Engineer: The target is a tetrapyrrole methylase domain-containing protein from Ignavibacteriota: MVDLCISYSIEIIPVPGANSLLPALTGSGLDFEKFYYYGWLSPKKEIRQKELFNLKNRKELIVLLDTPYRLKALLSDIVRVFGKYCRVVIAFDLTLPTERFFRDSAQEILKEVEAKNLKGEFVLLLDNRRNRI

The starting design is a 94-residue minibinder: GDKEIDRLIAKLEKELGPPTRKEERLIRRAARNMARSMLEKHGPGRIEEMKQFVRQEIRETVKLLRKSKNKKRRRDLFLAIIVLRDALRILNNQ

This is the structural model for those sequences.
């Protein structure tokens, strides 16, 4: 058995996060008449970075999922690919007492995630519609 | 089966109220987006696995709803079940 094959093509089904998707969208404060539900990013870093780079061409509200432990790394990749001023909304710990929405630039949210070592379930909304310099 | 899901949704709808017009639009868009994303990532050759995954997600969401006491959380979970059911219907029509 090859863990890579299982995680990439057979075992990893996009987890829709349906129980979090609608609350994330409605709680975000964003106008979401149109959005692109990309779902789970690849567990492989090189592939995930390429996925993010290809998403630059989508001028939409993009919905991304990743594991709780990868929130910091994902934000760092977003800063690298989309720039530090890219607008992001993170629905963090939805339905838990610690539920919180982060609404800021990717860089500012990354600072707080690093400072507090935040880990938890999240839905990341990348607002590529309004990314103007 | 899938008819059991429809009966469950009808029962929940009577308890929690039907989706609003805004919620219906969001549910439709979310379900279409979810099914499309699954098909794009895995191709139609795995559609039966996709359907089984969605049915499992419905079961998990029902468990969460049964455990929840908070009215807002119960509504969010109810709407998520509808999204999943509608995504399953789209996959069934492939």
């Amino acid at each position: 058995m090859v863990d890579l094959c299982i995680s990439y093509s057979i075992e990893i089904i996009p987890v829709p996060g349906a129980n979090s998707l609608l609350p994330a969208l409605t709680g975000s404060g964003l106008d979401f008449e149109k959005f692109y539900y990309y779902g789970w990013l690849s567990p492989k870093k090189e592939i995930r970075q390429k996925e993010l780079f290809n998403l630059k061409n989508r001028k939409e509200l993009i919905v991304l999922l990743d594991t709780p432990y990868r929130l910091k790394a994902l934000l760092s990749d977003i800063v690298r690919v989309f720039g530090k001023y890219c607008r992001v909304v993170i629905a963090f710990d939805l339905t838990l007492p610690t539920e919180r929405f982060f609404r800021d630039s990717a860089q500012e949210i990354l600072k707080e995630v690093e400072a507090k070592n935040l880990k938890g379930e999240f839905v990341l909304l990348l607002d590529n519609r309004r990314n103007r310099i | 089966g899938d008819k059991e899901i429809d009966r469950l949704i009808a029962k929940l709808e009577k308890e929690l109220g039907p989706p609003t017009r805004k919620e219906e639009r969001l549910i439709r868009r979310a379900a279409r987006n979810m099914a499309r994303s699954m098909l794009e990532k895995h191709g139609p050759g795995r559609i039966e696995e996709m359907k089984q995954f969605v049915r499992q997600e419905i079961r998990e969401t029902v468990k969460l709803l049964r455990k929840s006491k908070n009215k807002k959380r119960r509504r969010d979970l109810f709407l998520a079940i509808i999204v999943l059911r509608d995504a399953l219907r789209i996959l069934n029509n492939q």

Where do they meet?

Analyst: Binder helix 2 follows the target loop from F32 to W40, hydrogen-bonding to its backbone. Helix 4 rests on the target's helical A18, N19, L22 and P23, and helix 3 touches target P14. All structures and binding effects here are computed predictions, not laboratory measurements.

Engineer: True or false: R46->E + V83->I would favor binding over the starting design.

Analyst: False; it is predicted to disfavor binding. Binder loop residue R46 has no steady contact, while V83 in helix 4 touches target L22. The mutant cannot be placed reliably, leaving the cause open.

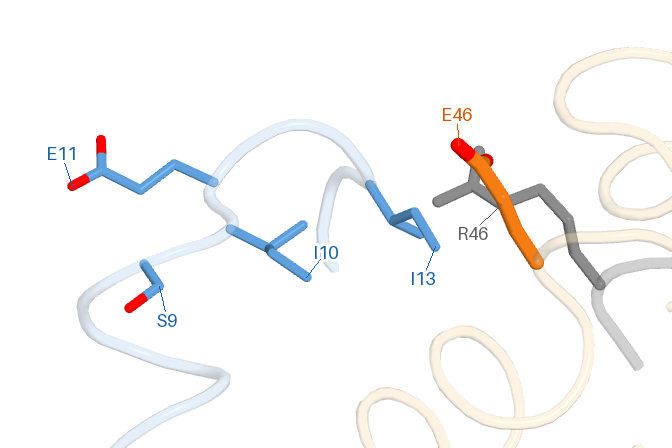
R46->E near target S9, I10, E11 and I13, with the old side chain gray, the new one orange and target residues blue. Throughout, dashed lines are the polar contacts of just the one model drawn; only those that persist from model to model count as bonds in the text.

Engineer: Is E57->I + L64->I likely to strengthen binding?

Analyst: No, predicted binding weakens. In helix 3, E57 grazes target V15 and P16, and L64 grazes target N19. Such light contacts don't explain why the mutant lacks a dependable pose.

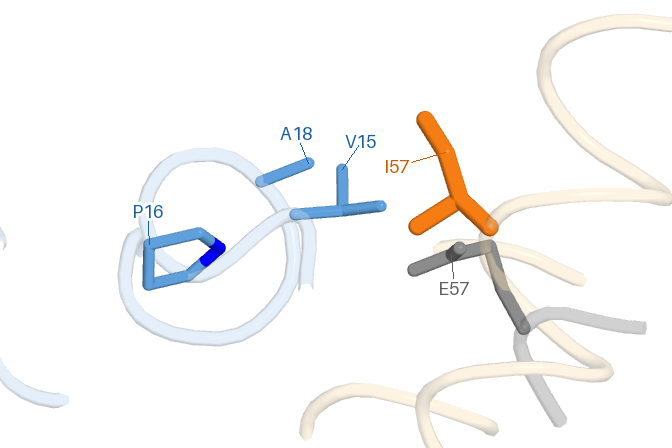
E57->I beside target V15, P16 and A18.

Engineer: Should N33->Q + D76->E be avoided?

Analyst: No, it greatly boosts predicted binding and becomes the best design so far. In helix 2, Q33 keeps asparagine's hydrogen bond to the target Y37 backbone and adds one to that of F35. In helix 4, E76 stays against target P23 and gains a hydrogen bond to target T26. Each side chain grows by one carbon, which plausibly improves its reach, but the credit cannot be divided.

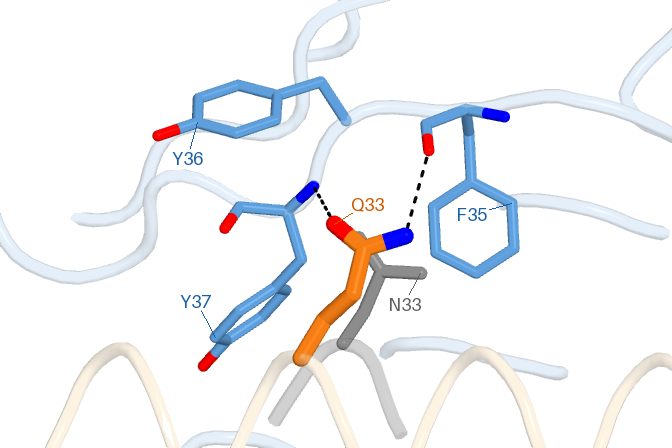
N33->Q beside target F35, Y36 and Y37.

Engineer: Does the R29->L mutant show enhanced affinity over the best design so far?

Analyst: No, predicted affinity is comparable, so R29 stays. This helix 2 position trades contact with target K34 for target E33 while still touching target F35, suggesting its charge is dispensable.

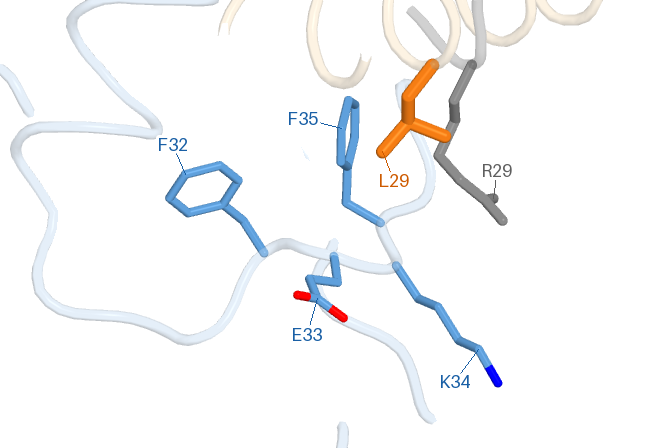
R29->L beside target F32 through F35.

Engineer: True or false: Q33->V would favor binding.

Analyst: False; modelled binding is far worse. Valine's side chain cannot make glutamine's hydrogen bonds to the target backbone at F35 and Y37, which probably explains why no convincing pose emerges.

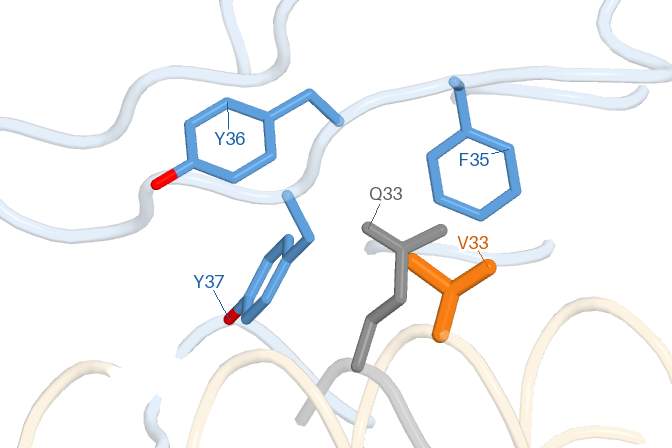
Q33->V beside target F35, Y36 and Y37.

Engineer: Is Q33->N + E57->D likely to strengthen binding?

Analyst: No, it is predicted to be neutral and is not kept. The pose shifts, and the shorter N33 bonds to the target backbone at E33 and F35 instead of F35 and Y37. Binder position 57 loses its contact with target V15.

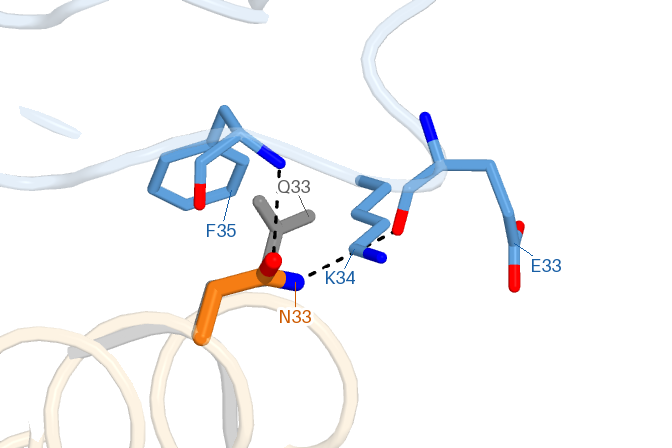
Q33->N near target E33, K34 and F35, with the old binder laid onto the new pose.

Engineer: Should Q33->V + S37->Y be avoided?

Analyst: Yes, predicted binding drops sharply. Binder S37, a turn beyond Q33, touches target Y37 and bonds to the target Y38 backbone, whereas the mutant has no reliable placement. Valine alone already does such damage, so tyrosine's effect is unknown.

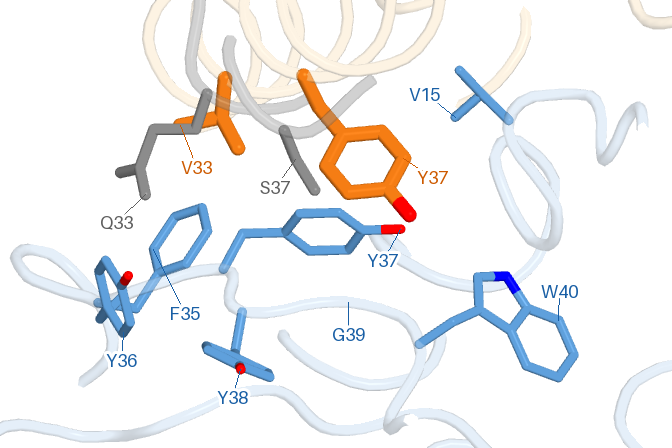
Q33->V + S37->Y near target V15 and F35 through W40.

Engineer: Does R36->Q + E76->K enhance affinity?

Analyst: No, computed affinity is greatly diminished, and the pose is uncertain. R36 in helix 2 lies against target Y36 and bonds to the target Y37 backbone, while binder E76 bonds to target T26. Glutamine is shorter than arginine and charged lysine cannot accept a hydrogen bond, so either could be responsible.

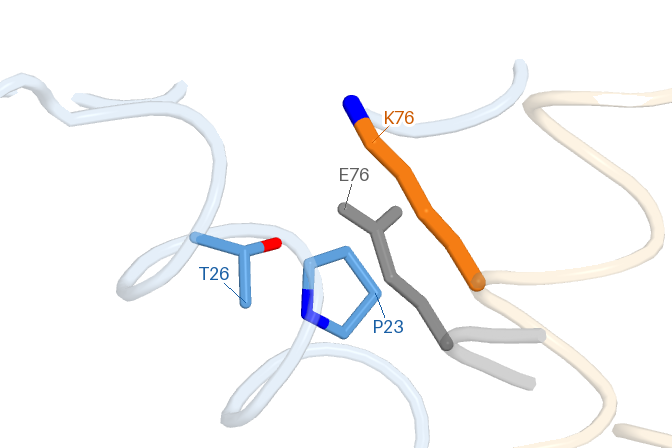
E76->K beside target P23 and T26.

Engineer: True or false: T61->Y would favor binding.

Analyst: False; it is expected to disfavor binding strongly. T61 in helix 3 sits against target N19. The mutant finds no clear pose, perhaps because an aromatic ring cannot fit there.

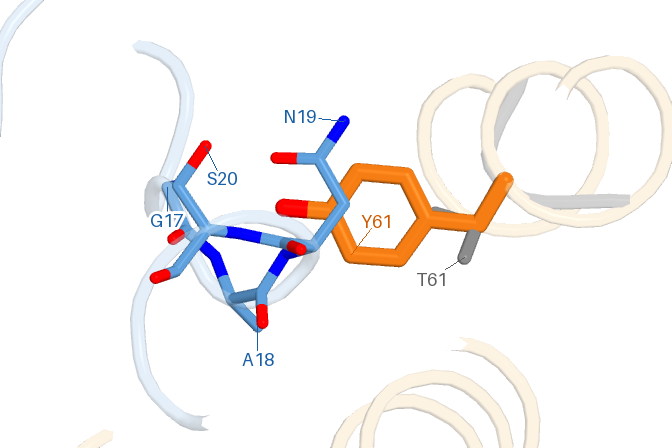
T61->Y near target G17 through S20, with the mutant laid onto the earlier pose.

Engineer: Is L26->I + E57->Q likely to strengthen binding?

Analyst: No, the prediction is neutral, and neither edit is kept. L26 in helix 2 touches target L22, F32 and F35. Isoleucine retains only F32, though binder A30 picks up F35, possibly compensating. Binder Q57 only brushes target V15, P16 and N19.

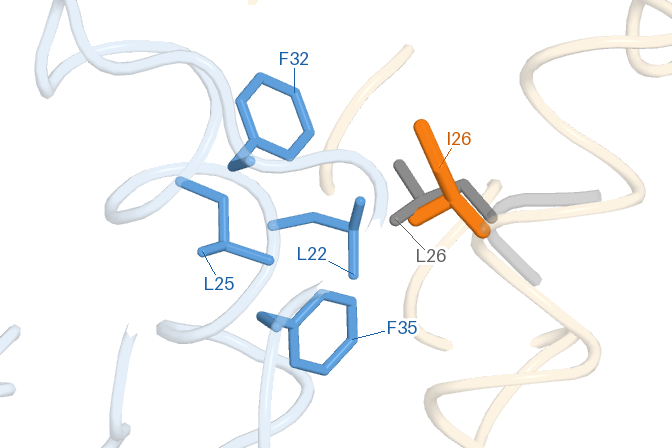
L26->I beside target L22, L25, F32 and F35.

Engineer: Should L26->G + L79->F be avoided?

Analyst: Yes, modelled binding falls steeply, with no trustworthy pose. Glycine removes the side chain covering target L22, F32 and F35 and may loosen the helix. Phenylalanine adds bulk where helix 4 skims target L22. Either could hurt.

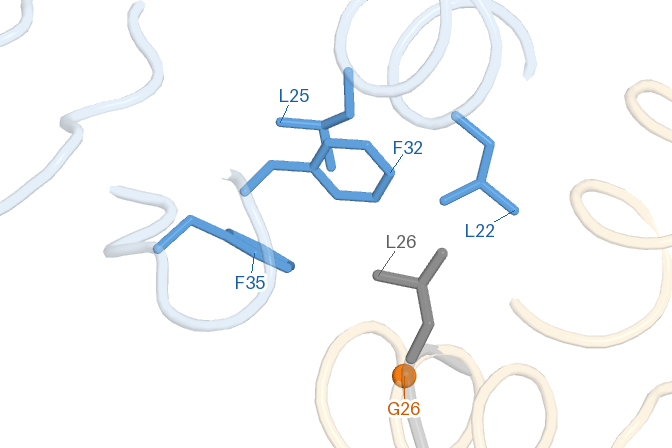
L26->G near target L22, L25, F32 and F35, with the mutant laid onto the earlier pose.

Engineer: Does E57->S + A80->I enhance affinity?

Analyst: No, predicted affinity is much diminished. Binder E57 rests on target V15, and A80 in helix 4 on target N19. Isoleucine may crowd that close approach, but with paired edits and no dependable pose, this is only an inference.

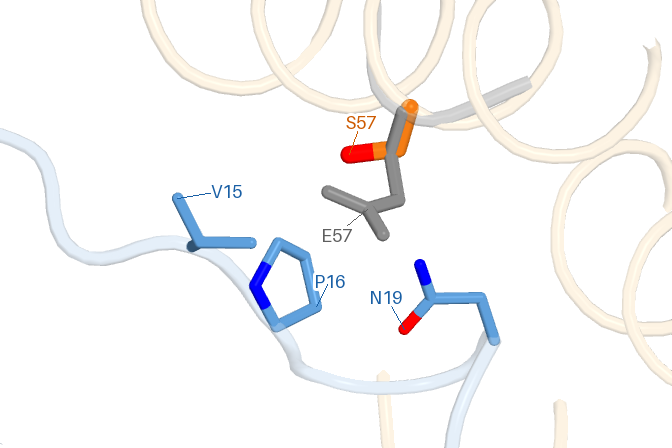
E57->S near target V15, P16 and N19, with the mutant laid onto the earlier pose.

Engineer: True or false: K72->R would favor binding.

Analyst: False; predicted binding is essentially unaffected, so K72 stays. Neither side chain at this helix 4 position holds a steady contact with the target.

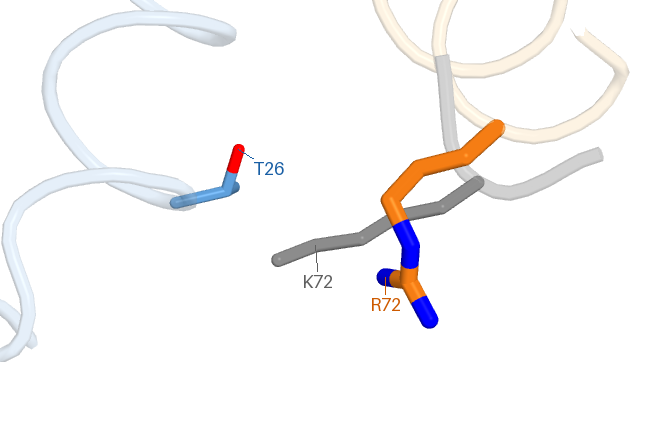
K72->R near target T26.

Engineer: Is E57->D alone likely to strengthen binding?

Analyst: Yes, predicted binding improves, making this the best design so far. Glutamate only rests on target V15. Aspartate also touches target P16 and hydrogen-bonds to target N19 and the backbone of G17 and A18. Binder T61 gains a bond to N19 too. The shorter carboxylate seems to suit the start of this target helix, where backbone NH groups lack helical partners. These bonds are absent from the shifted pose seen alongside Q33->N, so context appears to matter.

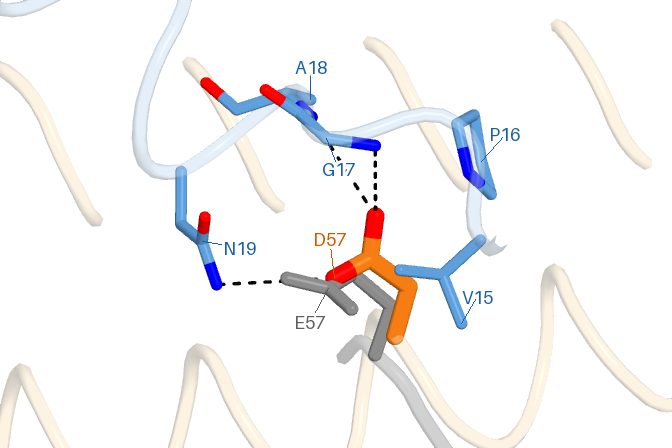
E57->D beside target V15 through N19.

Engineer: Should M38->L + D57->Q be avoided?

Analyst: Yes, computed binding drops. Binder Q57 touches target A18 but makes none of aspartate's hydrogen bonds, and L38 in helix 2 loses methionine's contact with target P16. Both losses may contribute.

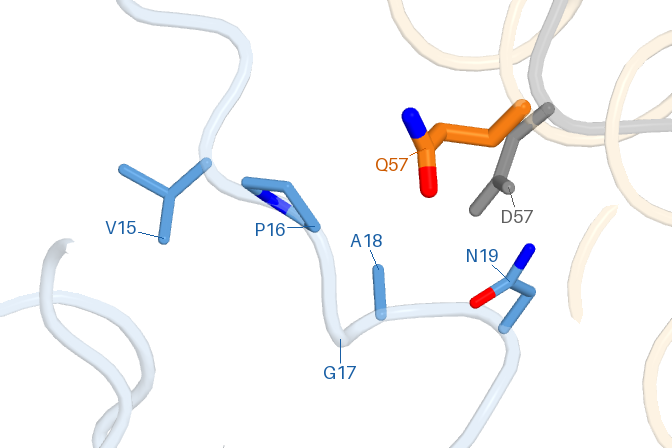
D57->Q beside target V15 through N19.

Engineer: Does R25->K + Q33->M enhance affinity over the best design so far?

Analyst: No, expected affinity is far lower. K25 in helix 2 loses arginine's salt bridge to target E33. Binder M33 lies along target F35, Y36 and Y37 without glutamine's backbone bonds. Packing seems a poor substitute for these polar contacts, though neither edit is isolated.

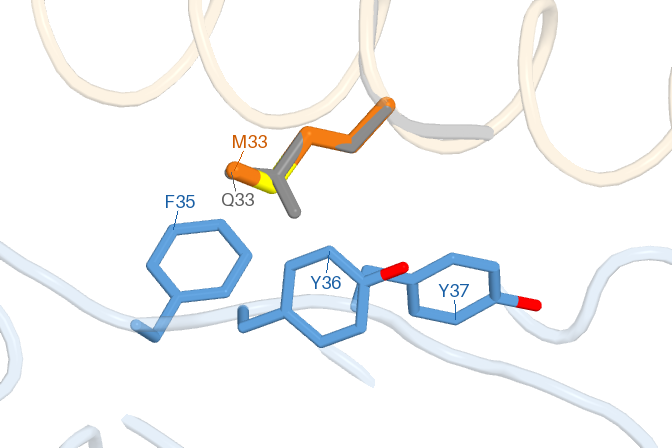
Q33->M beside target F35, Y36 and Y37.

Engineer: True or false: S37->W + V54->F would favor binding.

Analyst: False; it is predicted to disfavor binding. Binder W37 adds contacts with target P14, G39 and W40, and F54 in helix 3 settles on target P16, which valine only grazes. However, binder K41 loses its hold on target Y38, and binder M34 loses target Y37. The added bulk may displace more useful contacts.

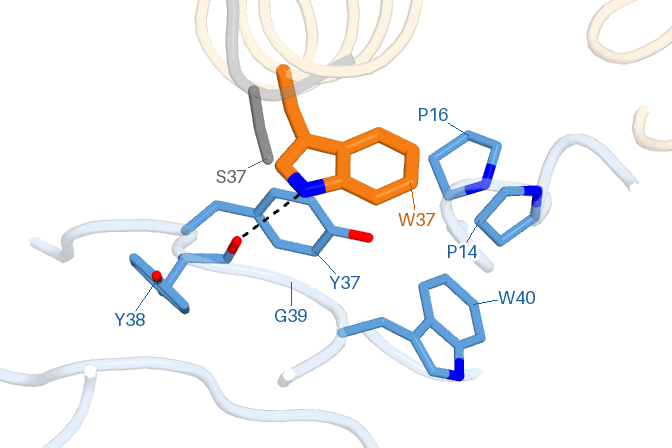
S37->W near target P14, P16 and Y37 through W40.

Engineer: Is V54->L likely to strengthen binding?

Analyst: No, modelled binding weakens. Leucine loses the faint contact with target P16. Binder M34 also leaves target L21, and binder R46 and E49 leave target I13, although helix 4 gains contact with target L22. The cost may be indirect.

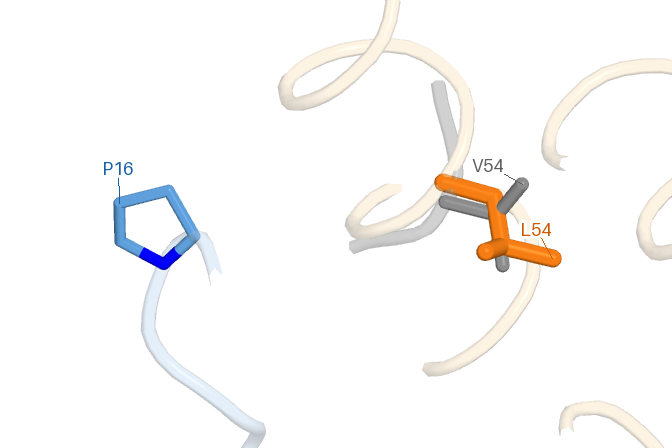
V54->L beside target P16.

Engineer: Which design is best overall?

Analyst: The one carrying N33->Q + E57->D + D76->E, with a confidently modelled interface and far better predicted binding than the start: GDKEIDRLIAKLEKELGPPTRKEERLIRRAARQMARSMLEKHGPGRIEEMKQFVRQDIRETVKLLRKSKNKKRRRELFLAIIVLRDALRILNNQ

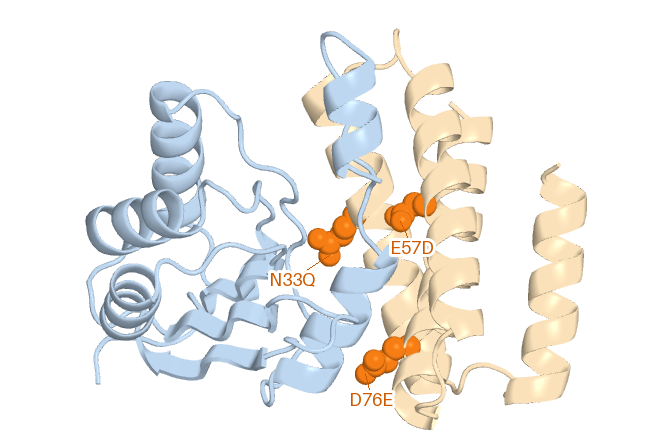
The final complex, with the target pale blue, the binder pale orange and the side chains changed from the start as orange spheres.

Engineer: What does this target want from a binder?

Analyst: The predictions favor polar side chains whose length matches their hydrogen-bond partners: binder Q33 for the target backbone at F35 and Y37, D57 for target G17 through N19, and E76 for target T26. Only D57 shows its gain as a single edit. Around these, hydrophobic binder L26 covers target L22, F32 and F35, and M34 and M38 meet target P16. Binder R25 pairs with target E33, while S37 and K41 bond to the target loop's backbone.

The predictions argue against nonpolar residues at binder position 33, tyrosine at 61 and larger residues at 54. Less certainly, since the evidence comes from paired edits, they also disfavor glycine at 26, lysine at 76 and extra bulk at 37 or 80.